A binder to this site has to cover exposed hydrophobic side chains that lie among charges of both signs, across helices and a neighbouring strand. Burying the former is favourable, but taking water away from the latter has a cost. The target is a RelE/ParE family toxin of a type II toxin-antitoxin system from an unclassified Brevundimonas, possibly just one domain of it.

Target sequence: MKDEARLKFTARARRDLDGARAWLMQPGSGRKAHNRYVAILRALLDLQHHPLRWATSEHIGVRKRSVEGHSLLYQISRDGEFVTVLRIFGPYQDRTSL

Starting antibody Fv: VH: QVQLVQSGAEVKKPGSSVKVSCKASGGSVSDFIVSWVRQAPGQGLEWMGWINLSKGKTNYAQKFQGRVIITADESSNTAYMELNSLKSEDTAVYYCAKENPNYVDYDPTEPNNRLDIWGQGTMVTVSS VL: DIVLTQTPLSLPVSLGDQASISCRSSQSLDNLFNITTRHWYLQKPGQSPKLLIYKVFYRASGVPDRFSGSGSGTDFTLKISRVEAEDLGVYFCSQGNDNGRLTFGAGTKLELK

Co-folded model of the target and the binder:
Amino acid sequence: MKDEARLKFTARARRDLDGARAWLMQPGSGRKAHNRYVAILRALLDLQHHPLRWATSEHIGVRKRSVEGHSLLYQISRDGEFVTVLRIFGPYQDRTSL
Amino acid sequence: QVQLVQSGAEVKKPGSSVKVSCKASGGSVSDFIVSWVRQAPGQGLEWMGWINLSKGKTNYAQKFQGRVIITADESSNTAYMELNSLKSEDTAVYYCAKENPNYVDYDPTEPNNRLDIWGQGTMVTVSS
Amino acid sequence: DIVLTQTPLSLPVSLGDQASISCRSSQSLDNLFNITTRHWYLQKPGQSPKLLIYKVFYRASGVPDRFSGSGSGTDFTLKISRVEAEDLGVYFCSQGNDNGRLTFGAGTKLELK
């Protein structure tokens, strides 16, 4: 159980991920853009394993991991069972609010 | 850690049935999903179906629909696979294996299809 | 249902060689659920299969770091940086579909030249 957390997404995070996919996987995108999207997916899966590895953010109880110009903001439940992705900010998004 | 121990080898005649057991230890059969996979001699792996006992759900490969029945009993901590109307091509080693629900977008009813613990296998020979 | 095409079917090696085994799926890696169901197994002679790599990228417990997994588009790949005698056997890829049904590749036999 604790070796692999249960991953959840807020509605906002799901929309953020959809936006990242739409941008990186759009028609005409090359192999490098596609690999960046896969790297973001891998980074989300990495949160299930040792989610305390990445830095805290300015928001209490919220951690941040950077990958391919994106910021993954997430919370860990008190028992460590769940990891909830709150936001996935793109390279040029305003990152001051959740 | 969960361990899975299967019943012994069987020799069956065409048209008969076989019921292979898979006893769990180190965990409850109601806390995970049990899959069944077979391997004919010299052949690859062929998934047959799974049971999620706690959610009352089974799923069978289309090839085996109507011939396979997968059950589990929490009190004995044992899963079962029954294959009916046996034919010579059903000669194979039958494995049970453990998998978990999908933890990526958590859903306790759907499997992750990751067979992380396997039983030792049960040879079933179908011959006249 | 999903079709998995595993290549090569036979891979003769010398000990110490790098080895690479590919699995091509009819579904792309652009879906998080598809990544979560793509795994690799090793079956040594006379043994049950054992989980080797899961979710394309992650080594199962006890699997040495000479094993690695990657994926791009419809393909996912298993690599061994330096083959050891204990690595010989048959490698199977697998993937689940959105109905919870599982498919295996045909297998790749890793064997000495």

All structures and changes in binding come from a prediction model, and none is measured in the lab. Numbering runs sequentially along each chain. Binder residues are marked VH or VL, and unmarked ones belong to the target. Each candidate is compared with the parent sequence, the best design up to that point.

## VL Phe57 to alanine

Alanine in place of VL Phe57, in CDR-L2, gives a large predicted loss. The ring rests against Arg42 in the parent sequence, whereas the candidate has no reliable docked arrangement. A methyl group probably cannot replace that broad contact surface.

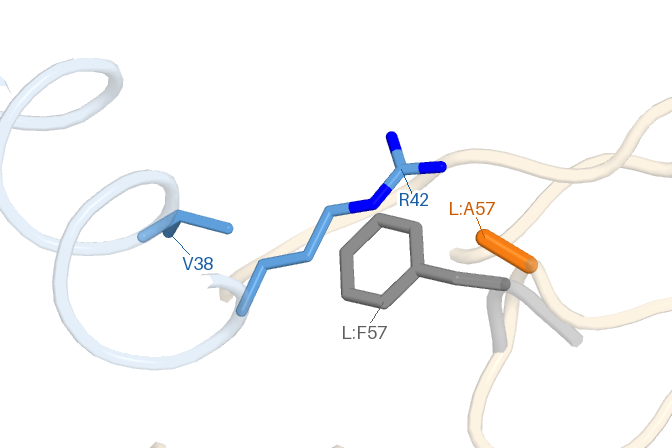
Alanine in place of VL Phe57, overlaid on the parent's pose near Val38 and Arg42, with the old side chain gray, the new one orange and target residues blue. These views use one predicted model apiece and draw its polar contacts as dashes; the text follows the consensus of the predictions, so the two can differ.

## VL Leu102 to isoleucine

With isoleucine in place of VL Leu102, in CDR-L3, computed binding goes down. Neither residue makes lasting contact with the target, so the contacts leave this result unexplained.

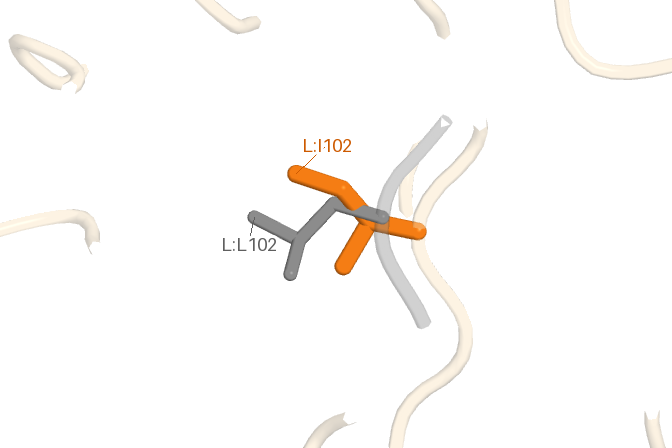
Isoleucine in place of VL Leu102, with no target residue close enough to draw.

## VL Asp30 to glutamate

Glutamate in place of VL Asp30, in CDR-L1, leaves predicted affinity about the same. Aspartate forms a salt bridge and a backbone hydrogen bond with Arg21 and lies against Met25. Glutamate only grazes these residues and Tyr37, suggesting that the original contacts contribute little. The mutation is not kept.

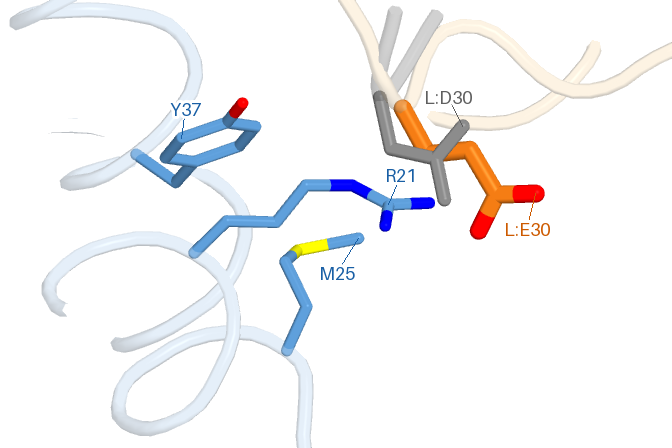
Glutamate in place of VL Asp30, with Arg21, Met25 and Tyr37.

## VL Asn31 to leucine

Leucine in place of VL Asn31, in CDR-L1, comes out level in the prediction. Asparagine just brushes Leu41, while leucine settles against it and Tyr37. However, VL Asp30 loses its backbone bond to Arg21 and VL Leu32 leaves Phe9, which may cancel the benefit. The parent sequence stands.

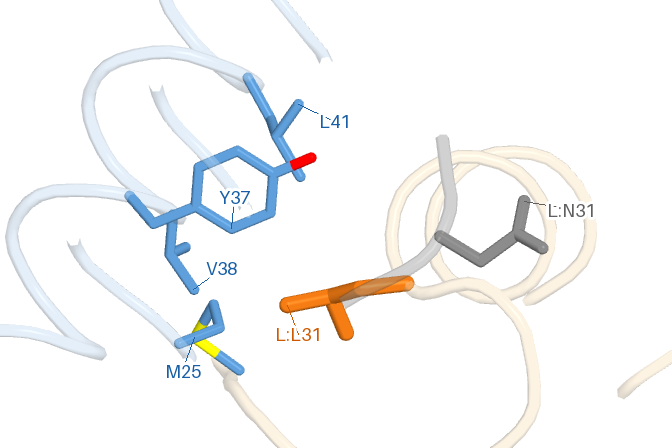
Leucine in place of VL Asn31, with Met25, Tyr37, Val38 and Leu41.

## VH Asn100 to phenylalanine

Phenylalanine in place of VH Asn100, in CDR-H3, gives a predicted gain. Asparagine has no persistent target contact, and the ring only skims Glu4. So light a touch hardly explains the result, though the ring may also support the loop. This candidate becomes the parent sequence.

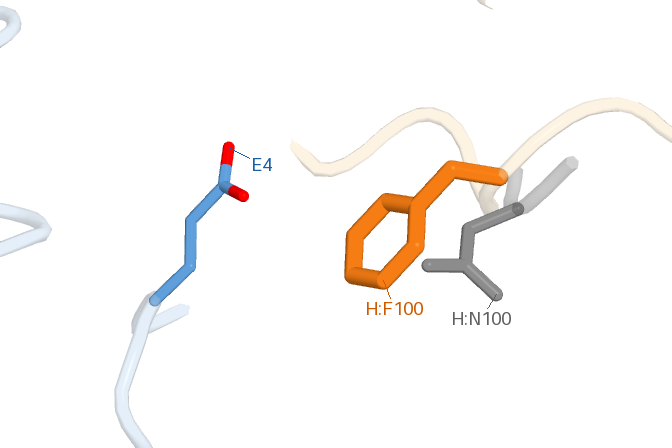
Phenylalanine in place of VH Asn100, with Glu4.

## VL Tyr58 to phenylalanine

With phenylalanine in place of VL Tyr58, in CDR-L2, computed binding holds steady. Tyrosine's hydrogen bonds to the Arg42 backbone and Asp46 disappear, but the ring stays against Leu45 and His49 and also meets Asp46. VL Phe57 gains contact with Val38, and bonds around His49 rearrange. The hydroxyl seems dispensable, but tyrosine stays.

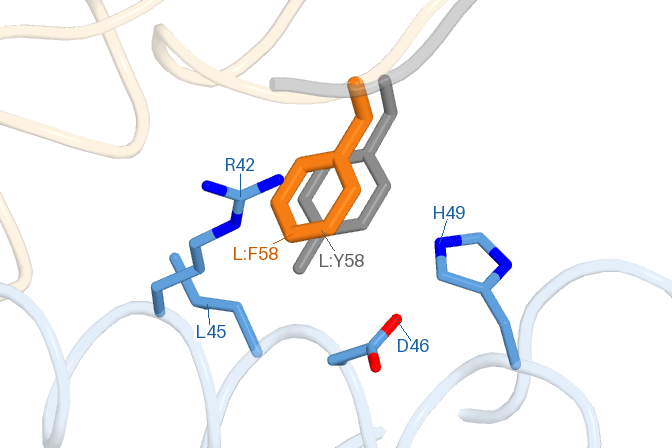
Phenylalanine in place of VL Tyr58, with Arg42, Leu45, Asp46 and His49.

## VL Asp30 to leucine

Leucine in place of VL Asp30 comes out behind in the prediction. It retains this parent's backbone bond to Arg21 and contacts with Met25 and Val38, and adds Tyr37. These contacts do not explain the loss, though a bulky hydrophobic group may suit this polar spot poorly.

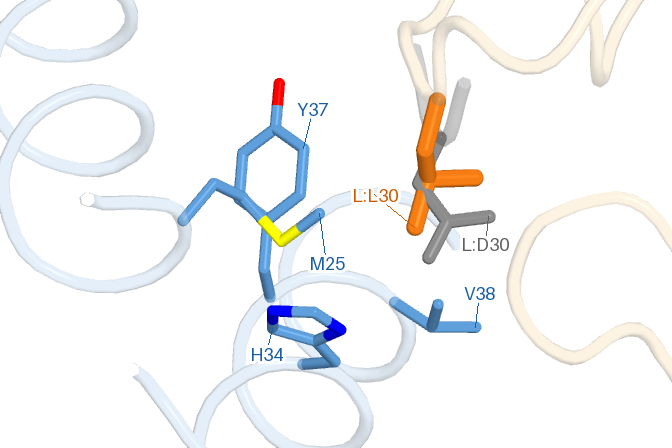
Leucine in place of VL Asp30, with Met25, His34, Tyr37 and Val38.

## VH Asp107 to glycine

Predicted affinity increases with glycine in place of VH Asp107, in CDR-H3. Aspartate has no stable contact and glycine merely approaches Arg14, but the neighbours shift. VH Tyr106 gains packing against Phe9, VH Phe100 against Glu4, and VH Asp105 gains a backbone hydrogen bond with Arg14, while VH Val104 loosens from Leu45. Glycine's flexibility plausibly lets the loop seat better. The mutation joins VH Phe100 in the parent sequence.

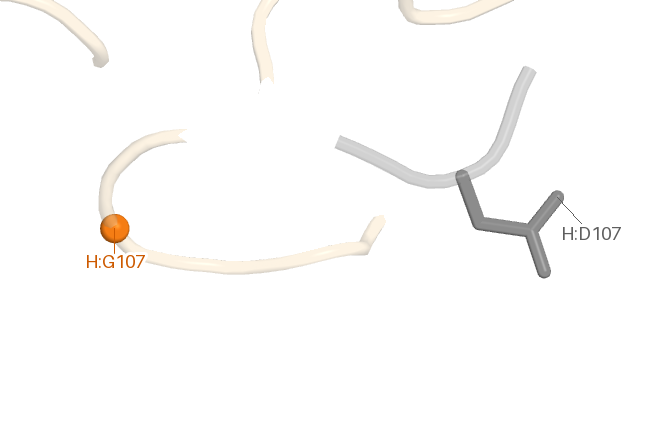
Glycine in place of VH Asp107, with the old binder overlaid on the new pose and no target residue close enough to draw.

## VL Tyr58 to phenylalanine in the new parent

Phenylalanine in place of VL Tyr58 leaves the modelled interface about as good as before. Again the hydroxyl's bonds vanish while the ring lies against Leu45, Asp46 and His49, and VL Tyr54 gains a hydrogen bond to His49. The ring appears to do most of the work. The parent sequence is unchanged.

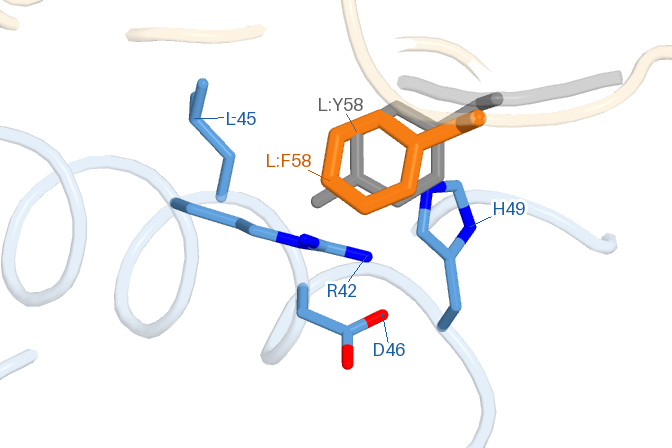
Phenylalanine in place of VL Tyr58, with Arg42, Leu45, Asp46 and His49.

## VH Arg114 to glutamine

The modelled interface deteriorates with glutamine in place of VH Arg114, in CDR-H3. Arginine forms a salt bridge with Glu4, whereas the shorter, neutral glutamine holds no steady contact. Losing that charge pair is the likely cost.

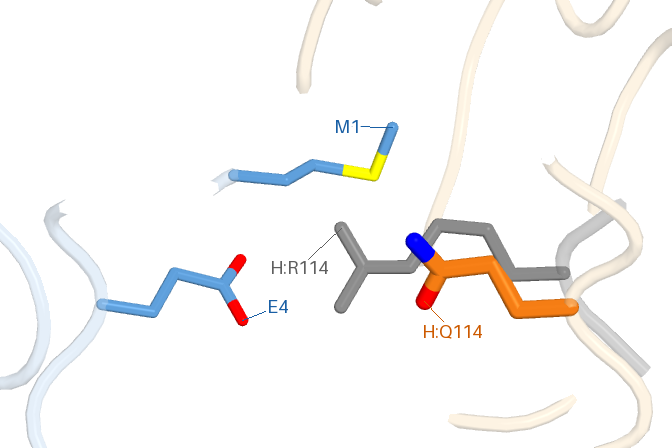
Glutamine in place of VH Arg114, with Met1 and Glu4.

## VL Phe57 to lysine

Lysine in place of VL Phe57 sends computed binding sharply down. It trades packing against Arg42 for a salt bridge with Asp46. Some packing is gained elsewhere, but backbone bonds from VH Tyr103 to Gln48 and VL Asp30 to Arg21 are lost, as is VL Leu32's contact with Phe9. The new charge pair apparently cannot substitute for the ring.

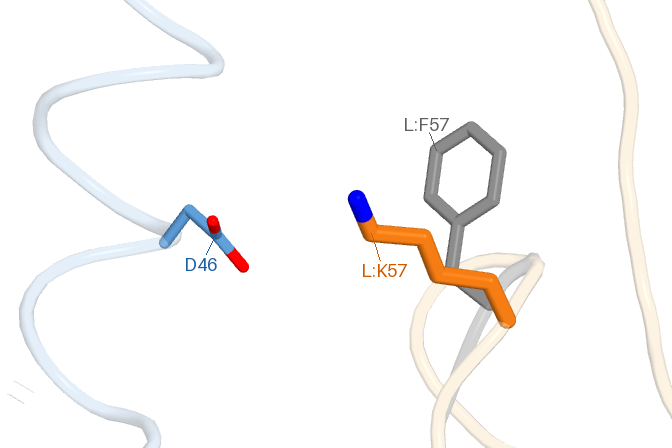
Lysine in place of VL Phe57, with Asp46 and the old binder overlaid on the new pose.

## VL Asp30 to asparagine

Asparagine in place of VL Asp30 makes little difference to predicted affinity. The salt bridge and backbone bond with Arg21 give way to faint contacts with Arg21, Met25 and Tyr37. The charge seems unnecessary, though aspartate is retained.

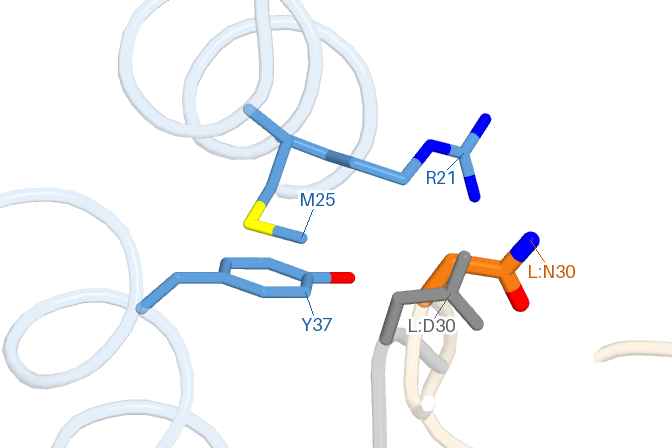
Asparagine in place of VL Asp30, with Arg21, Met25 and Tyr37.

## VL Asp30 to glycine

Glycine in place of VL Asp30 also ties in the prediction and is not adopted. The bonds to Arg21 go, leaving glancing contacts with Arg21, Met25, Tyr37 and Leu41. Since even removing the side chain is tolerated, leucine's loss probably reflects what leucine adds.

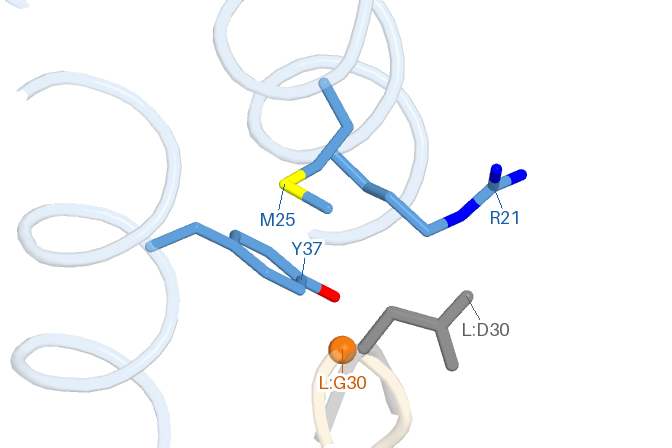
Glycine in place of VL Asp30, with Arg21, Met25 and Tyr37.

## VL Tyr58 to valine

Valine in place of VL Tyr58 brings a large predicted loss. It keeps contact with His49 but loses Leu45 and the hydrogen bonds. Farther away, the salt bridge between VH Asp105 and Arg14 breaks and VH Phe100 leaves Glu4. Because phenylalanine is tolerated, the missing ring is the likely cause.

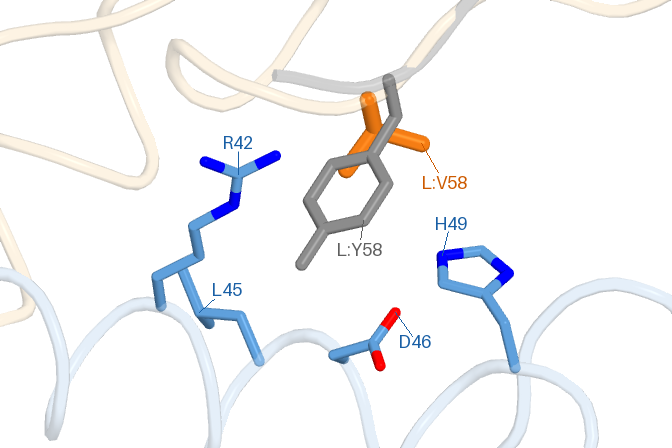
Valine in place of VL Tyr58, with Arg42, Leu45, Asp46 and His49.

## VH Val104 to tyrosine

With tyrosine in place of VH Val104, in CDR-H3, predicted affinity decreases steeply. Valine lightly touches Leu7, Leu45 and Gln48, and tyrosine only Leu7, although VH Asp105 gains a bond to the Phe9 backbone. These small changes do not account for the loss, but the ring may be too large for the space.

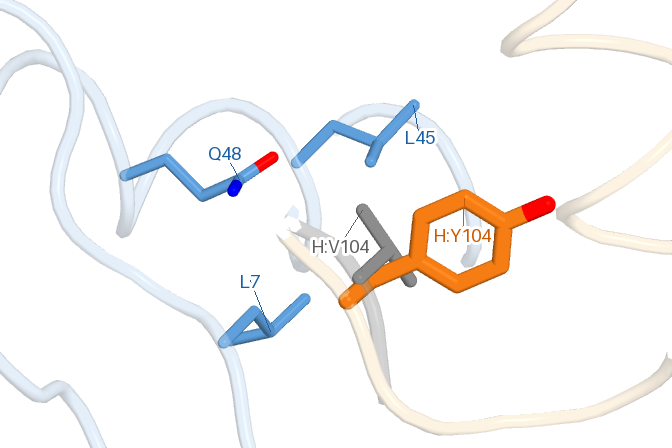
Tyrosine in place of VH Val104, with Leu7, Leu45 and Gln48.

## VL Phe57 to methionine

Methionine in place of VL Phe57 comes out behind in the prediction. It gives up packing against Arg42 and scarcely reaches Asp46. Despite some new contacts elsewhere, VL Tyr58 loses Leu45 and its bond to the Arg42 backbone, and VH Tyr103 its bond to Gln48. The loss is smaller than with alanine or lysine, suggesting that hydrophobic bulk partly replaces the ring.

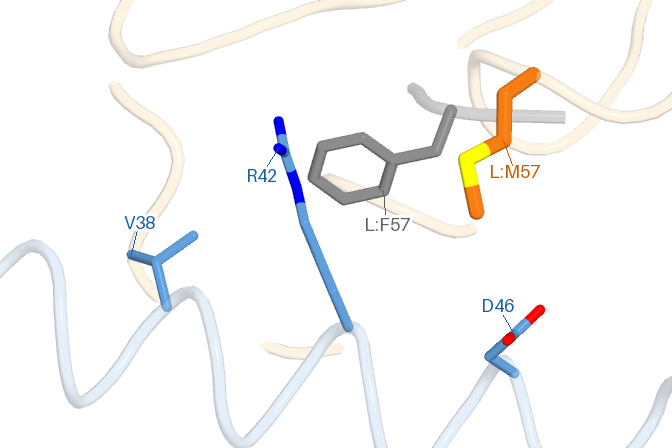
Methionine in place of VL Phe57, with Val38, Arg42 and Asp46.

## VH Tyr106 to histidine

The modelled interface deteriorates markedly with histidine in place of VH Tyr106, in CDR-H3. Tyrosine nestles against Phe9, Arg14 and Leu17 and hydrogen-bonds to Asp18. Histidine only brushes Arg14 and Leu17, and VH Asp105 loses its backbone bond with Arg14. The smaller, more polar ring probably neither fills this patch nor reaches Asp18.

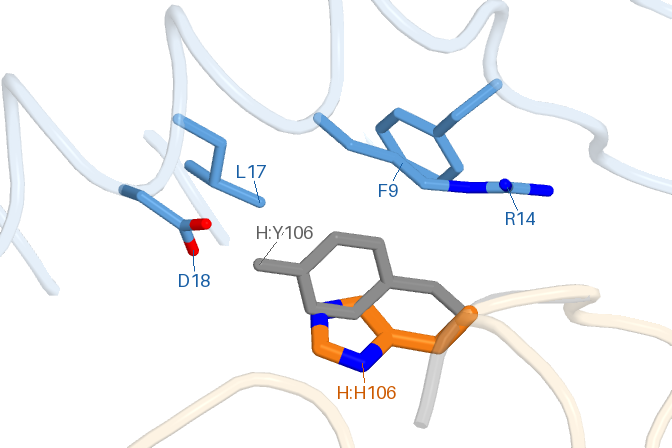
Histidine in place of VH Tyr106, with Phe9, Arg14, Leu17 and Asp18.

## The resulting design

The best design carries phenylalanine in place of VH Asn100 and glycine in place of VH Asp107. It comes out far ahead of the start in the prediction, with a confidently modelled interface.

Final sequence: VH: QVQLVQSGAEVKKPGSSVKVSCKASGGSVSDFIVSWVRQAPGQGLEWMGWINLSKGKTNYAQKFQGRVIITADESSNTAYMELNSLKSEDTAVYYCAKEFPNYVDYGPTEPNNRLDIWGQGTMVTVSS VL: DIVLTQTPLSLPVSLGDQASISCRSSQSLDNLFNITTRHWYLQKPGQSPKLLIYKVFYRASGVPDRFSGSGSGTDFTLKISRVEAEDLGVYFCSQGNDNGRLTFGAGTKLELK

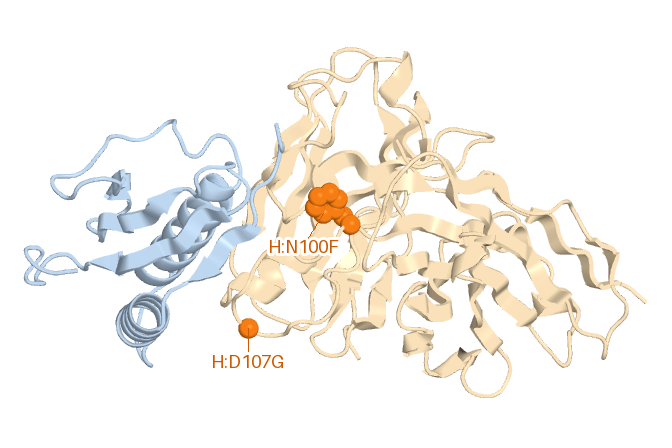
The whole final complex, with the target pale blue, the binder pale orange and side chains that differ from the start as orange spheres.

## What this target wants

The predictions favor aromatic rings at the main contacts: phenylalanine at VL 57 against Arg42, tyrosine or phenylalanine at VL 58 over Leu45 and His49, and tyrosine at VH 106 between Phe9, Arg14 and Leu17. In CDR-H3 they also favor phenylalanine at VH 100, glycine at VH 107, compact valine at VH 104 and arginine at VH 114 opposite Glu4.

The model also has VH Tyr103 and VH Asp105 pairing with the Leu7 backbone, and VL Leu32 and VL Ile35 covering Leu41 and Leu45, though no mutation tests these positions.

Charge pairs appear unequal in value: the one between VL Asp30 and Arg21 is expendable, and one with Asp46 does not make up for a lost ring. The predictions argue against shrinking the key rings or swapping them for nonaromatic side chains, and against tyrosine at VH 104, leucine at VL 30 and isoleucine at VL 102.